The target was an SUI1 domain-containing protein from a Marinimicrobia bacterium.

Target sequence (residues unprefixed): MEEIPNREQNLRIHLDRKVGGKVLTVIRGYRGTSERLKELGKYLRSSCSTGGSVKNNEILIQGNFREKVRDLLQTKGYQAKLSGG

Starting antibody Fv (heavy chain H:, light chain L:, each numbered sequentially): VH: QVQLVQSGAEVKKPGASVKVSCKASGYDINKYLISWVRQAPGQGIEWMGWIIARYDVANYAQKVQGRVTMTTDRSTSTAYMDLRSLRSDDTAVYYCARGPLFSSGSESPLDRIDVWGQGTTVTVSS VL: DVVMTQSPLSLPVTLGQPASISCRSSQSYDPEYGNTSLNWFQQRPGQSPRRLIYKISNRDSGVPDRFSGSGSGTDFTLKISRVEAEDVGFYYCMQAYGGLLTFGGGTKVEIK

This is the structural model for those sequences.
Amino acid sequence: MEEIPNREQNLRIHLDRKVGGKVLTVIRGYRGTSERLKELGKYLRSSCSTGGSVKNNEILIQGNFREKVRDLLQTKGYQAKLSGG
Amino acid sequence: QVQLVQSGAEVKKPGASVKVSCKASGYDINKYLISWVRQAPGQGIEWMGWIIARYDVANYAQKVQGRVTMTTDRSTSTAYMDLRSLRSDDTAVYYCARGPLFSSGSESPLDRIDVWGQGTTVTVSS
Amino acid sequence: DVVMTQSPLSLPVTLGQPASISCRSSQSYDPEYGNTSLNWFQQRPGQSPRRLIYKISNRDSGVPDRFSGSGSGTDFTLKISRVEAEDVGFYYCMQAYGGLLTFGGGTKVEIK
Repeated sequence: MEEIPNREQNLRIHLDRKVGGKVLTVIRGYRGTSERLKELGKYLRSSCSTGGSVKNNEILIQGNFREKVRDLLQTKGYQAKLSGG
Repeated sequence: QVQLVQSGAEVKKPGASVKVSCKASGYDINKYLISWVRQAPGQGIEWMGWIIARYDVANYAQKVQGRVTMTTDRSTSTAYMDLRSLRSDDTAVYYCARGPLFSSGSESPLDRIDVWGQGTTVTVSS
Repeated sequence: DVVMTQSPLSLPVTLGQPASISCRSSQSYDPEYGNTSLNWFQQRPGQSPRRLIYKISNRDSGVPDRFSGSGSGTDFTLKISRVEAEDVGFYYCMQAYGGLLTFGGGTKVEIK
């Protein structure tokens, strides 16, 4: 899959609510290589001091970090919106 | 009005550390990032890193990685840049500068520097 | 690492004449180092830098309309349509992308 500039990405940041009141912050809509996505996922997990994974072309961050993730993505040059709830 | 006011000039010896302060006023420091840059005499501008006060997240330029620490004190709206193991080529004017974030209402995710501090001269000499 | 190359390094100009400063980015296809955040800064003698142009061509508040920015890809230009005495100083391009900020080497504008 061909790489595109970060500014041309249109990322969506969702909250997935789990049983027991726990939540995941999920970043969807990435267009590019799996390697680049995994690097971004590592950066976001480390910056939020939490766990997570990269699955099905999505980044999963444990906890409610929607605003923090959006600001961090901005520092990397991504376009990102808060979606869903 | 938006202002960044930096601490005064410093004279240091090689091997010492310097901590420059940058007091923000006229805006909410938690909605912006602070970048630190420096300018050696007769030279261009070199970026050192940035910090986001709200999240206590910093990113450092590789050239100074391992020698620099950037922090904020949100109760006093002050950012700090601590540079260790000083060398003569660290002699420069150091500037703090702010940049907008999405949380400050910015629609431009790449606009990183809009207001500058007045600069702090650090002289490293034996 | 991205390198931002400015030319010329020194630009002597006659008052009232145009001036043109070039900035070239070393990266053309790296997704993280795109060029939409290309800024221009002015540093008058003895002063801190101030922003003139952001996002390639947008003038900052209070910047005279004799300053204009243009460019795309890896090549960018700052133009001063008619140089005035207060325009003396250094001019820097800067690219902010991927969490990194990279400045050009600077161009000294002076009146000959």

Every complex described here was modeled, and every binding outcome was predicted from those models rather than measured.

Round 1 tried H:F102M in CDR-H3, where the phenylalanine had packed against R70 and Q74 and hydrogen-bonded through its backbone to D71 and Q74. The variant was predicted to outperform the starting design and became the incumbent. The methionine kept no steady contact, and H:R54 moved near the like-charged R70, so the contacts did not explain the gain.

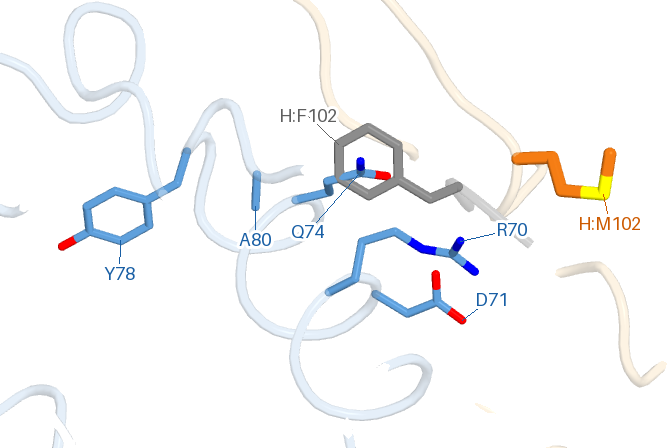
H:F102M near R70, D71 and Q74, with the old side chain gray, the new one orange and target residues blue. These views use one predicted model apiece and draw its polar contacts as dashes; only those that persist from model to model count as bonds in the text.

Round 2 paired H:V57A in CDR-H2 with L:G98L in CDR-L3. The valine had rested on L72, and the glycine had grazed N6 and K76. The pair was predicted to be strongly unfavorable for binding. No reliable pose emerged, leaving the cause unclear.

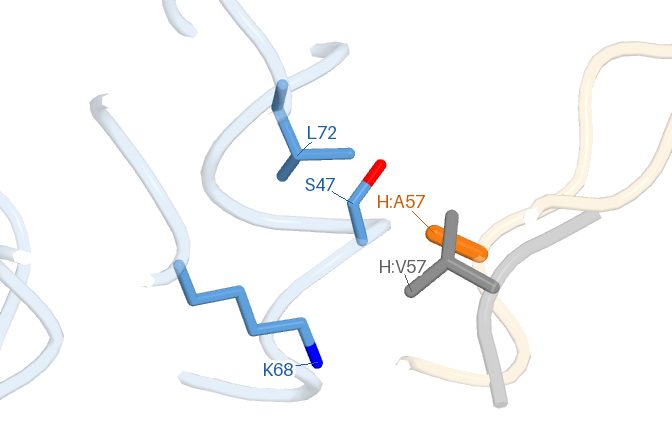
H:V57A with S47, K68 and L72.

Round 3 combined H:L33F in CDR-H1 with H:S108I in CDR-H3. Both old residues had brushed T75, the serine also Q74 and G77. According to the prediction, the variant bound far worse than the incumbent. It could not be placed confidently; perhaps the larger side chains crowded the approach to T75.

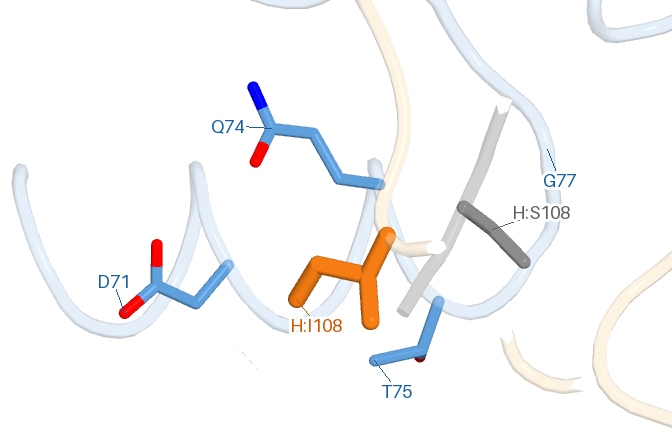
H:S108I with Q74, T75 and G77.

Round 4 tested H:P109T and L:Y29R. The CDR-H3 proline had packed on Q74 and T75, and the CDR-L1 tyrosine on R7. Assessed for binding, the variant was predicted to hold the target less strongly than the incumbent. The threonine only skimmed Q74 and the arginine found no lasting partner. Either loss could have mattered, and arginine was probably a poor neighbor for R7.

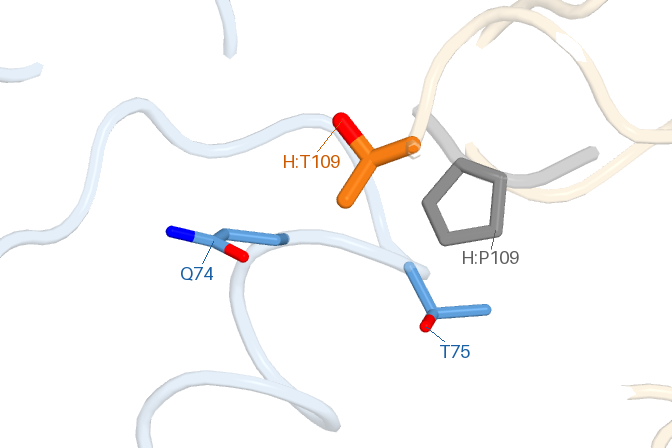
H:P109T with Q74 and T75.

Round 5 introduced H:G105R and H:L110W in CDR-H3, at residues lightly touching Q79 and T75, respectively. Binding-wise, the modeled variant was impaired. Neither new side chain engaged the target steadily. H:I52 and H:R112 gained contacts, but H:P109 came off T75, suggesting that the added bulk disturbed the loop.

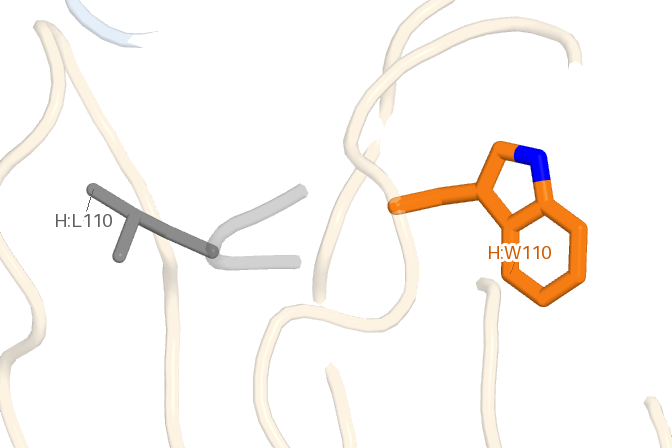
H:L110W, with the old binder laid onto the new pose and no target residue close enough to draw.

Round 6 made H:V57Y, at the valine lying on L72, and L:G99E, at a CDR-L3 glycine just reaching T75 and K76. Set against the incumbent, the pair was predicted to underperform it badly. No dependable pose was found. Either site may have lacked room for a large side chain.

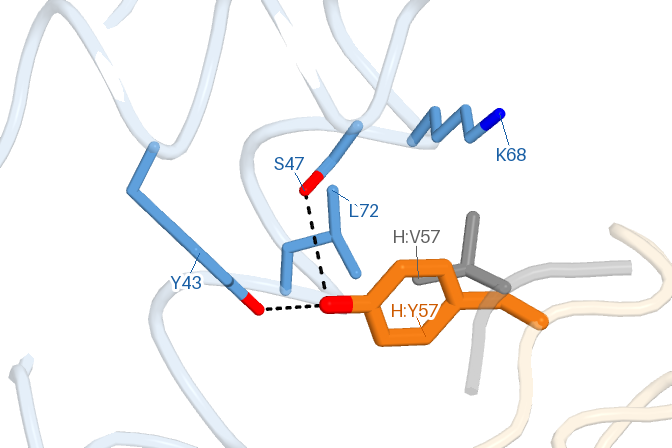
H:V57Y with Y43, S47, K68 and L72.

Round 7 combined H:L101F with L:G98D. The CDR-H3 leucine had made marginal contact with D71, Q74 and T75, and the glycine with N6 and K76. The mutations were predicted to be favorable for binding, and both entered the incumbent. In a shifted pose, the phenylalanine packed on D71, while the aspartate packed on P5 and N6 and hydrogen-bonded to the backbone of N6 and R7. A carboxylate suits exposed backbone amides near the start of a helix, so it may have anchored this second patch, though neither mutation was tested alone. H:W50, H:I52 and H:A58 also gained contacts with K76, T75 and Y43, respectively, while H:R54 lost its salt bridge to E67 and moved away from R70.

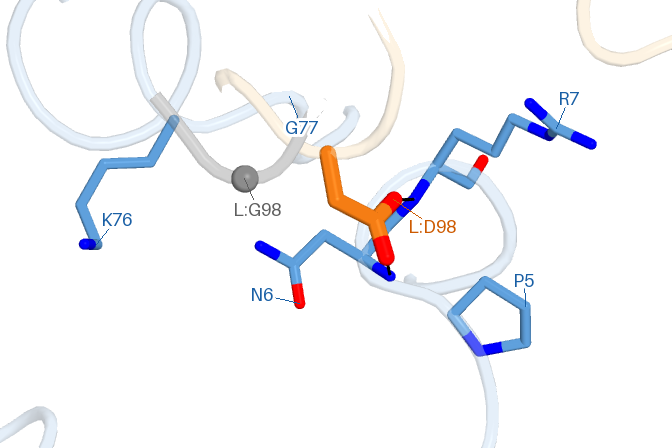
L:G98D with P5, N6, R7 and K76.

Round 8 tried H:M102R and, in CDR-L3, L:L101Q. Neither old residue had steadily touched the target. According to the prediction, the variant bound better than the incumbent, which it replaced. The arginine packed on D71 and formed a salt bridge with it, despite the positive R70 nearby, and H:S103 and H:P109 settled onto Q74. The glutamine made no steady contact, so the charge pair was the likelier, though unproven, source of the gain.

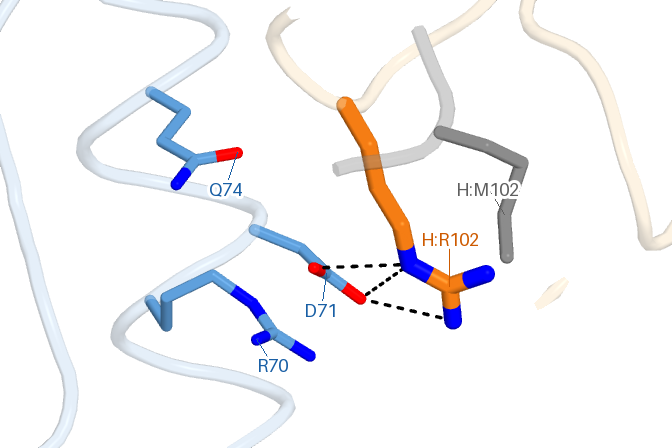
H:M102R with R70, D71 and Q74.

Round 9 changed CDR-H2 with H:Y55L and H:N59Y. The original tyrosine had packed on K68 and D71 and hydrogen-bonded to D71; the asparagine had grazed Y43 and K76. Predicted binding to the target was much weaker than the incumbent's. The leucine packed on K68 and L72 and made a backbone hydrogen bond to K68, while the new tyrosine lay on Y43 and hydrogen-bonded to K76. These contacts apparently could not make up for releasing D71, although H:N59Y may have carried its own cost.

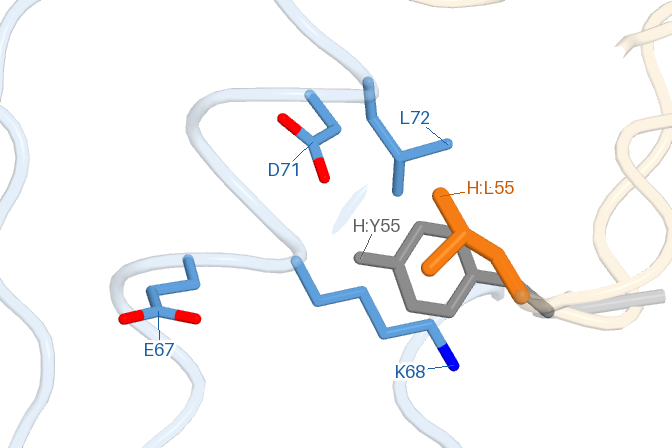
H:Y55L with K68, D71 and L72.

Round 10 tested H:F101Y and H:S106Q in CDR-H3. The phenylalanine had packed on D71, its backbone hydrogen-bonded to T75, and the serine had brushed Q79. Binding-wise, the modeled variant was essentially unchanged, and the incumbent stayed. Both replacements kept the same contacts, suggesting that the ring sufficed and the hydroxyl added little.

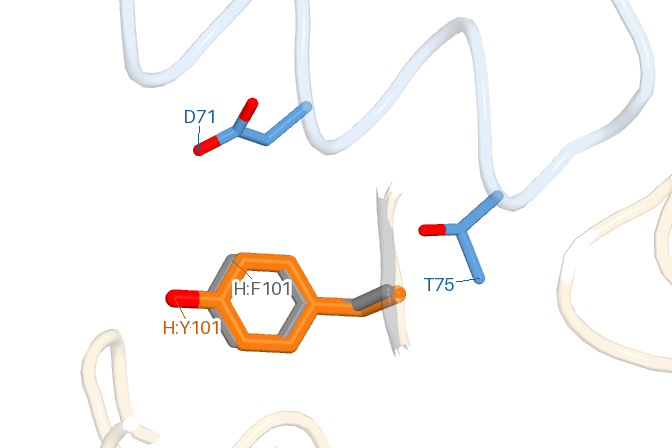
H:F101Y with D71 and T75.

Round 11 made L:Y97H and L:D98P in CDR-L3. Both old residues had packed on P5, and the aspartate had also packed on N6 and hydrogen-bonded to its backbone. The pair was predicted to fall far short of the incumbent. The pose shifted, the histidine lost steady contact, and the proline lay on K76. H:R54 regained E67, but H:A58 left Y43. Losing the hold on P5 and N6 probably contributed.

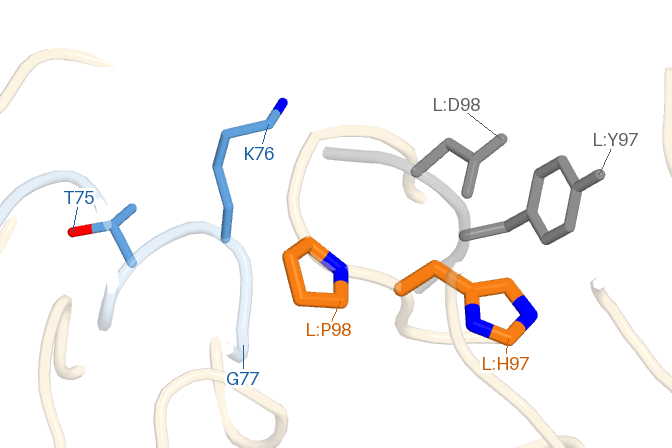
L:D98P and L:Y97H with T75, K76 and G77, the old binder laid onto the new pose.

Round 12 paired H:A58D with H:G105Q. The CDR-H2 alanine had hydrogen-bonded through its backbone to Y43, and the glycine had skimmed Q79. The combination was predicted to be very unfavorable for binding. Neither replacement held a contact, and H:P109 slipped off T75, as it had with H:G105R. The lost Y43 bond, or a need for glycine's flexibility, might explain this.

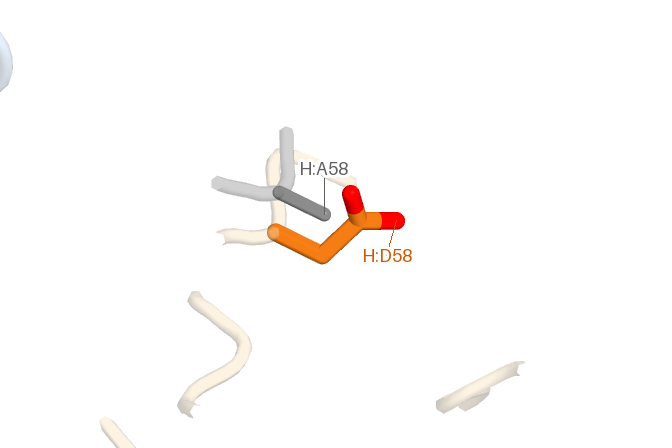
H:A58D, with no target residue close enough to draw.

Round 13 combined H:V57A with H:R102F. The valine had packed on S47 and L72, and the arginine had formed the salt bridge with D71, close to R70. According to the prediction, the variant bound far worse than the incumbent. The alanine scarcely reached L72, the phenylalanine had no steady partner, and H:S103 and H:P109 lost their hold on Q74. New packing on K76 and R7 apparently did not compensate.

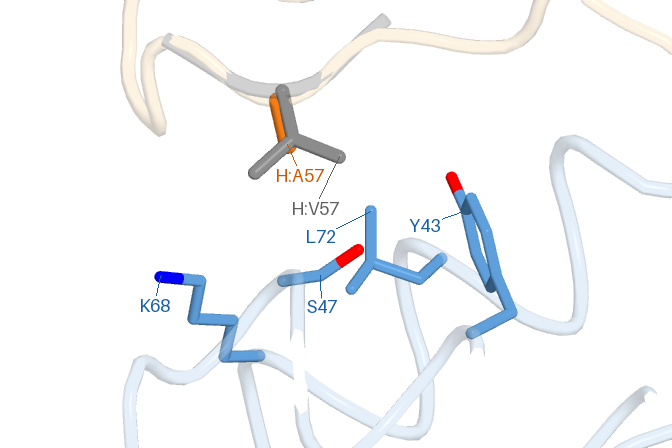
H:V57A with Y43, S47, K68 and L72.

Round 14 tried L:S28R alone, at a CDR-L1 serine that had grazed P5. The variant was predicted to bind about as strongly as the incumbent and was not kept. The arginine packed on P5 and formed a salt bridge with E8. Such a pair at the interface's edge may barely repay the water and flexibility it gives up.

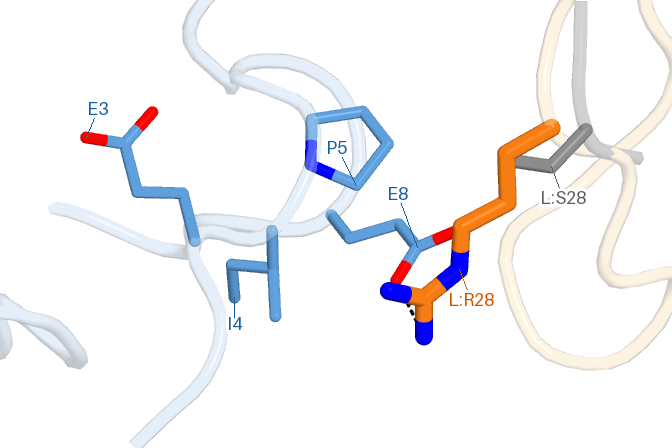
L:S28R with P5 and E8.

Round 15 isolated H:R102F, replacing the arginine paired with D71. Binding-wise, the modeled variant was severely impaired. The phenylalanine only brushed Q74 and T75, and H:S103 and H:P109 again came off Q74. This mutation alone could thus account for round 13, and the arginine probably both paired with D71 and helped seat the loop.

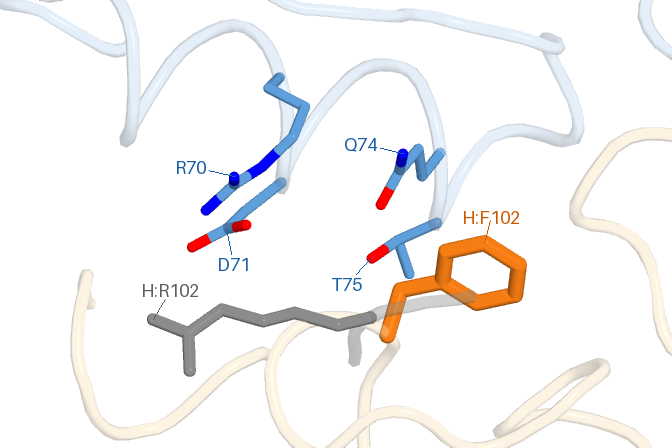
H:R102F with R70, D71, Q74 and T75.

Round 16 joined H:V57A, at the valine on S47 and L72, with L:D98L, at the aspartate holding P5 and N6. The pair was predicted to underperform the incumbent by a wide margin. In a shifted pose, the alanine made only faint contact, H:A58 left Y43, and the leucine traded P5 and N6 for a backbone hydrogen bond to K76. Like proline, leucine had no side-chain group to accept a hydrogen bond from N6, a plausible part of the loss.

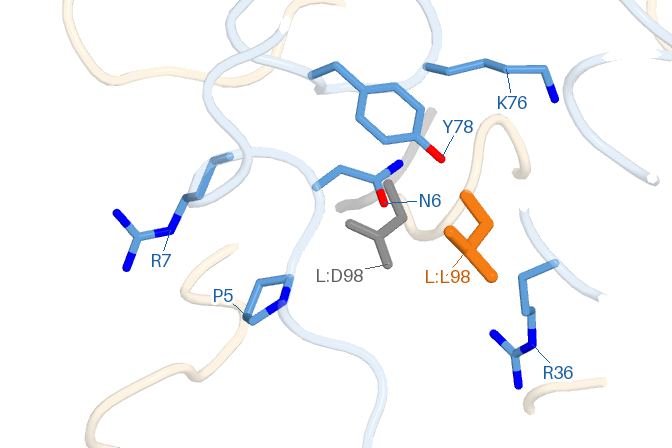
L:D98L with P5, N6, R7 and K76.

Round 17 tested H:V57A with L:A96N. The valine had packed on S47 and L72, while the CDR-L3 alanine had no steady contact. The pair was predicted to be unfavorable for binding. The asparagine stayed off the target, the new alanine hardly touched L72, and H:S103 stopped packing on Q74, despite added contacts with K76 and R7. Thinner packing on L72 was a plausible cause, though H:V57A was never tested alone.

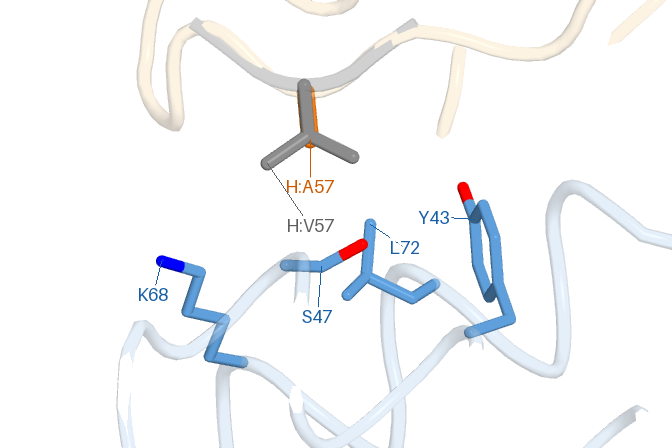
H:V57A with Y43, S47, K68 and L72.

The round 8 incumbent was the best design overall, with a confidently modeled interface and predicted binding far better than the start's. It carried H:L101F, H:F102R (by way of methionine), L:G98D and L:L101Q.

Final sequence: VH: QVQLVQSGAEVKKPGASVKVSCKASGYDINKYLISWVRQAPGQGIEWMGWIIARYDVANYAQKVQGRVTMTTDRSTSTAYMDLRSLRSDDTAVYYCARGPFRSSGSESPLDRIDVWGQGTTVTVSS VL: DVVMTQSPLSLPVTLGQPASISCRSSQSYDPEYGNTSLNWFQQRPGQSPRRLIYKISNRDSGVPDRFSGSGSGTDFTLKISRVEAEDVGFYYCMQAYDGLQTFGGGTKVEIK

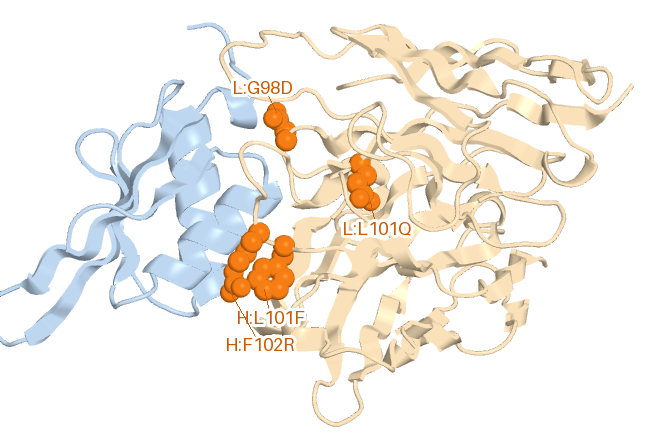
The final complex, target pale blue and binder pale orange, with side chains that differ from the start as orange spheres.

The predictions favored a binder centered on the target helix running from K68 to K76. The clearest preference was for arginine at H:102, paired with D71. Less directly, they favored tyrosine at H:55 hydrogen-bonding to D71, an aromatic ring at H:101, valine at H:57 against S47 and L72, and proline at H:109 against Q74 and T75. At the second patch, they favored tyrosine at L:97 on P5 and aspartate at L:98 reaching the N6 backbone.

They argued against phenylalanine at H:102 and, from paired mutations only, against leucine or proline at L:98, aspartate at H:58, and added bulk at H:105 or around T75. An extra salt bridge to E8 brought no predicted benefit.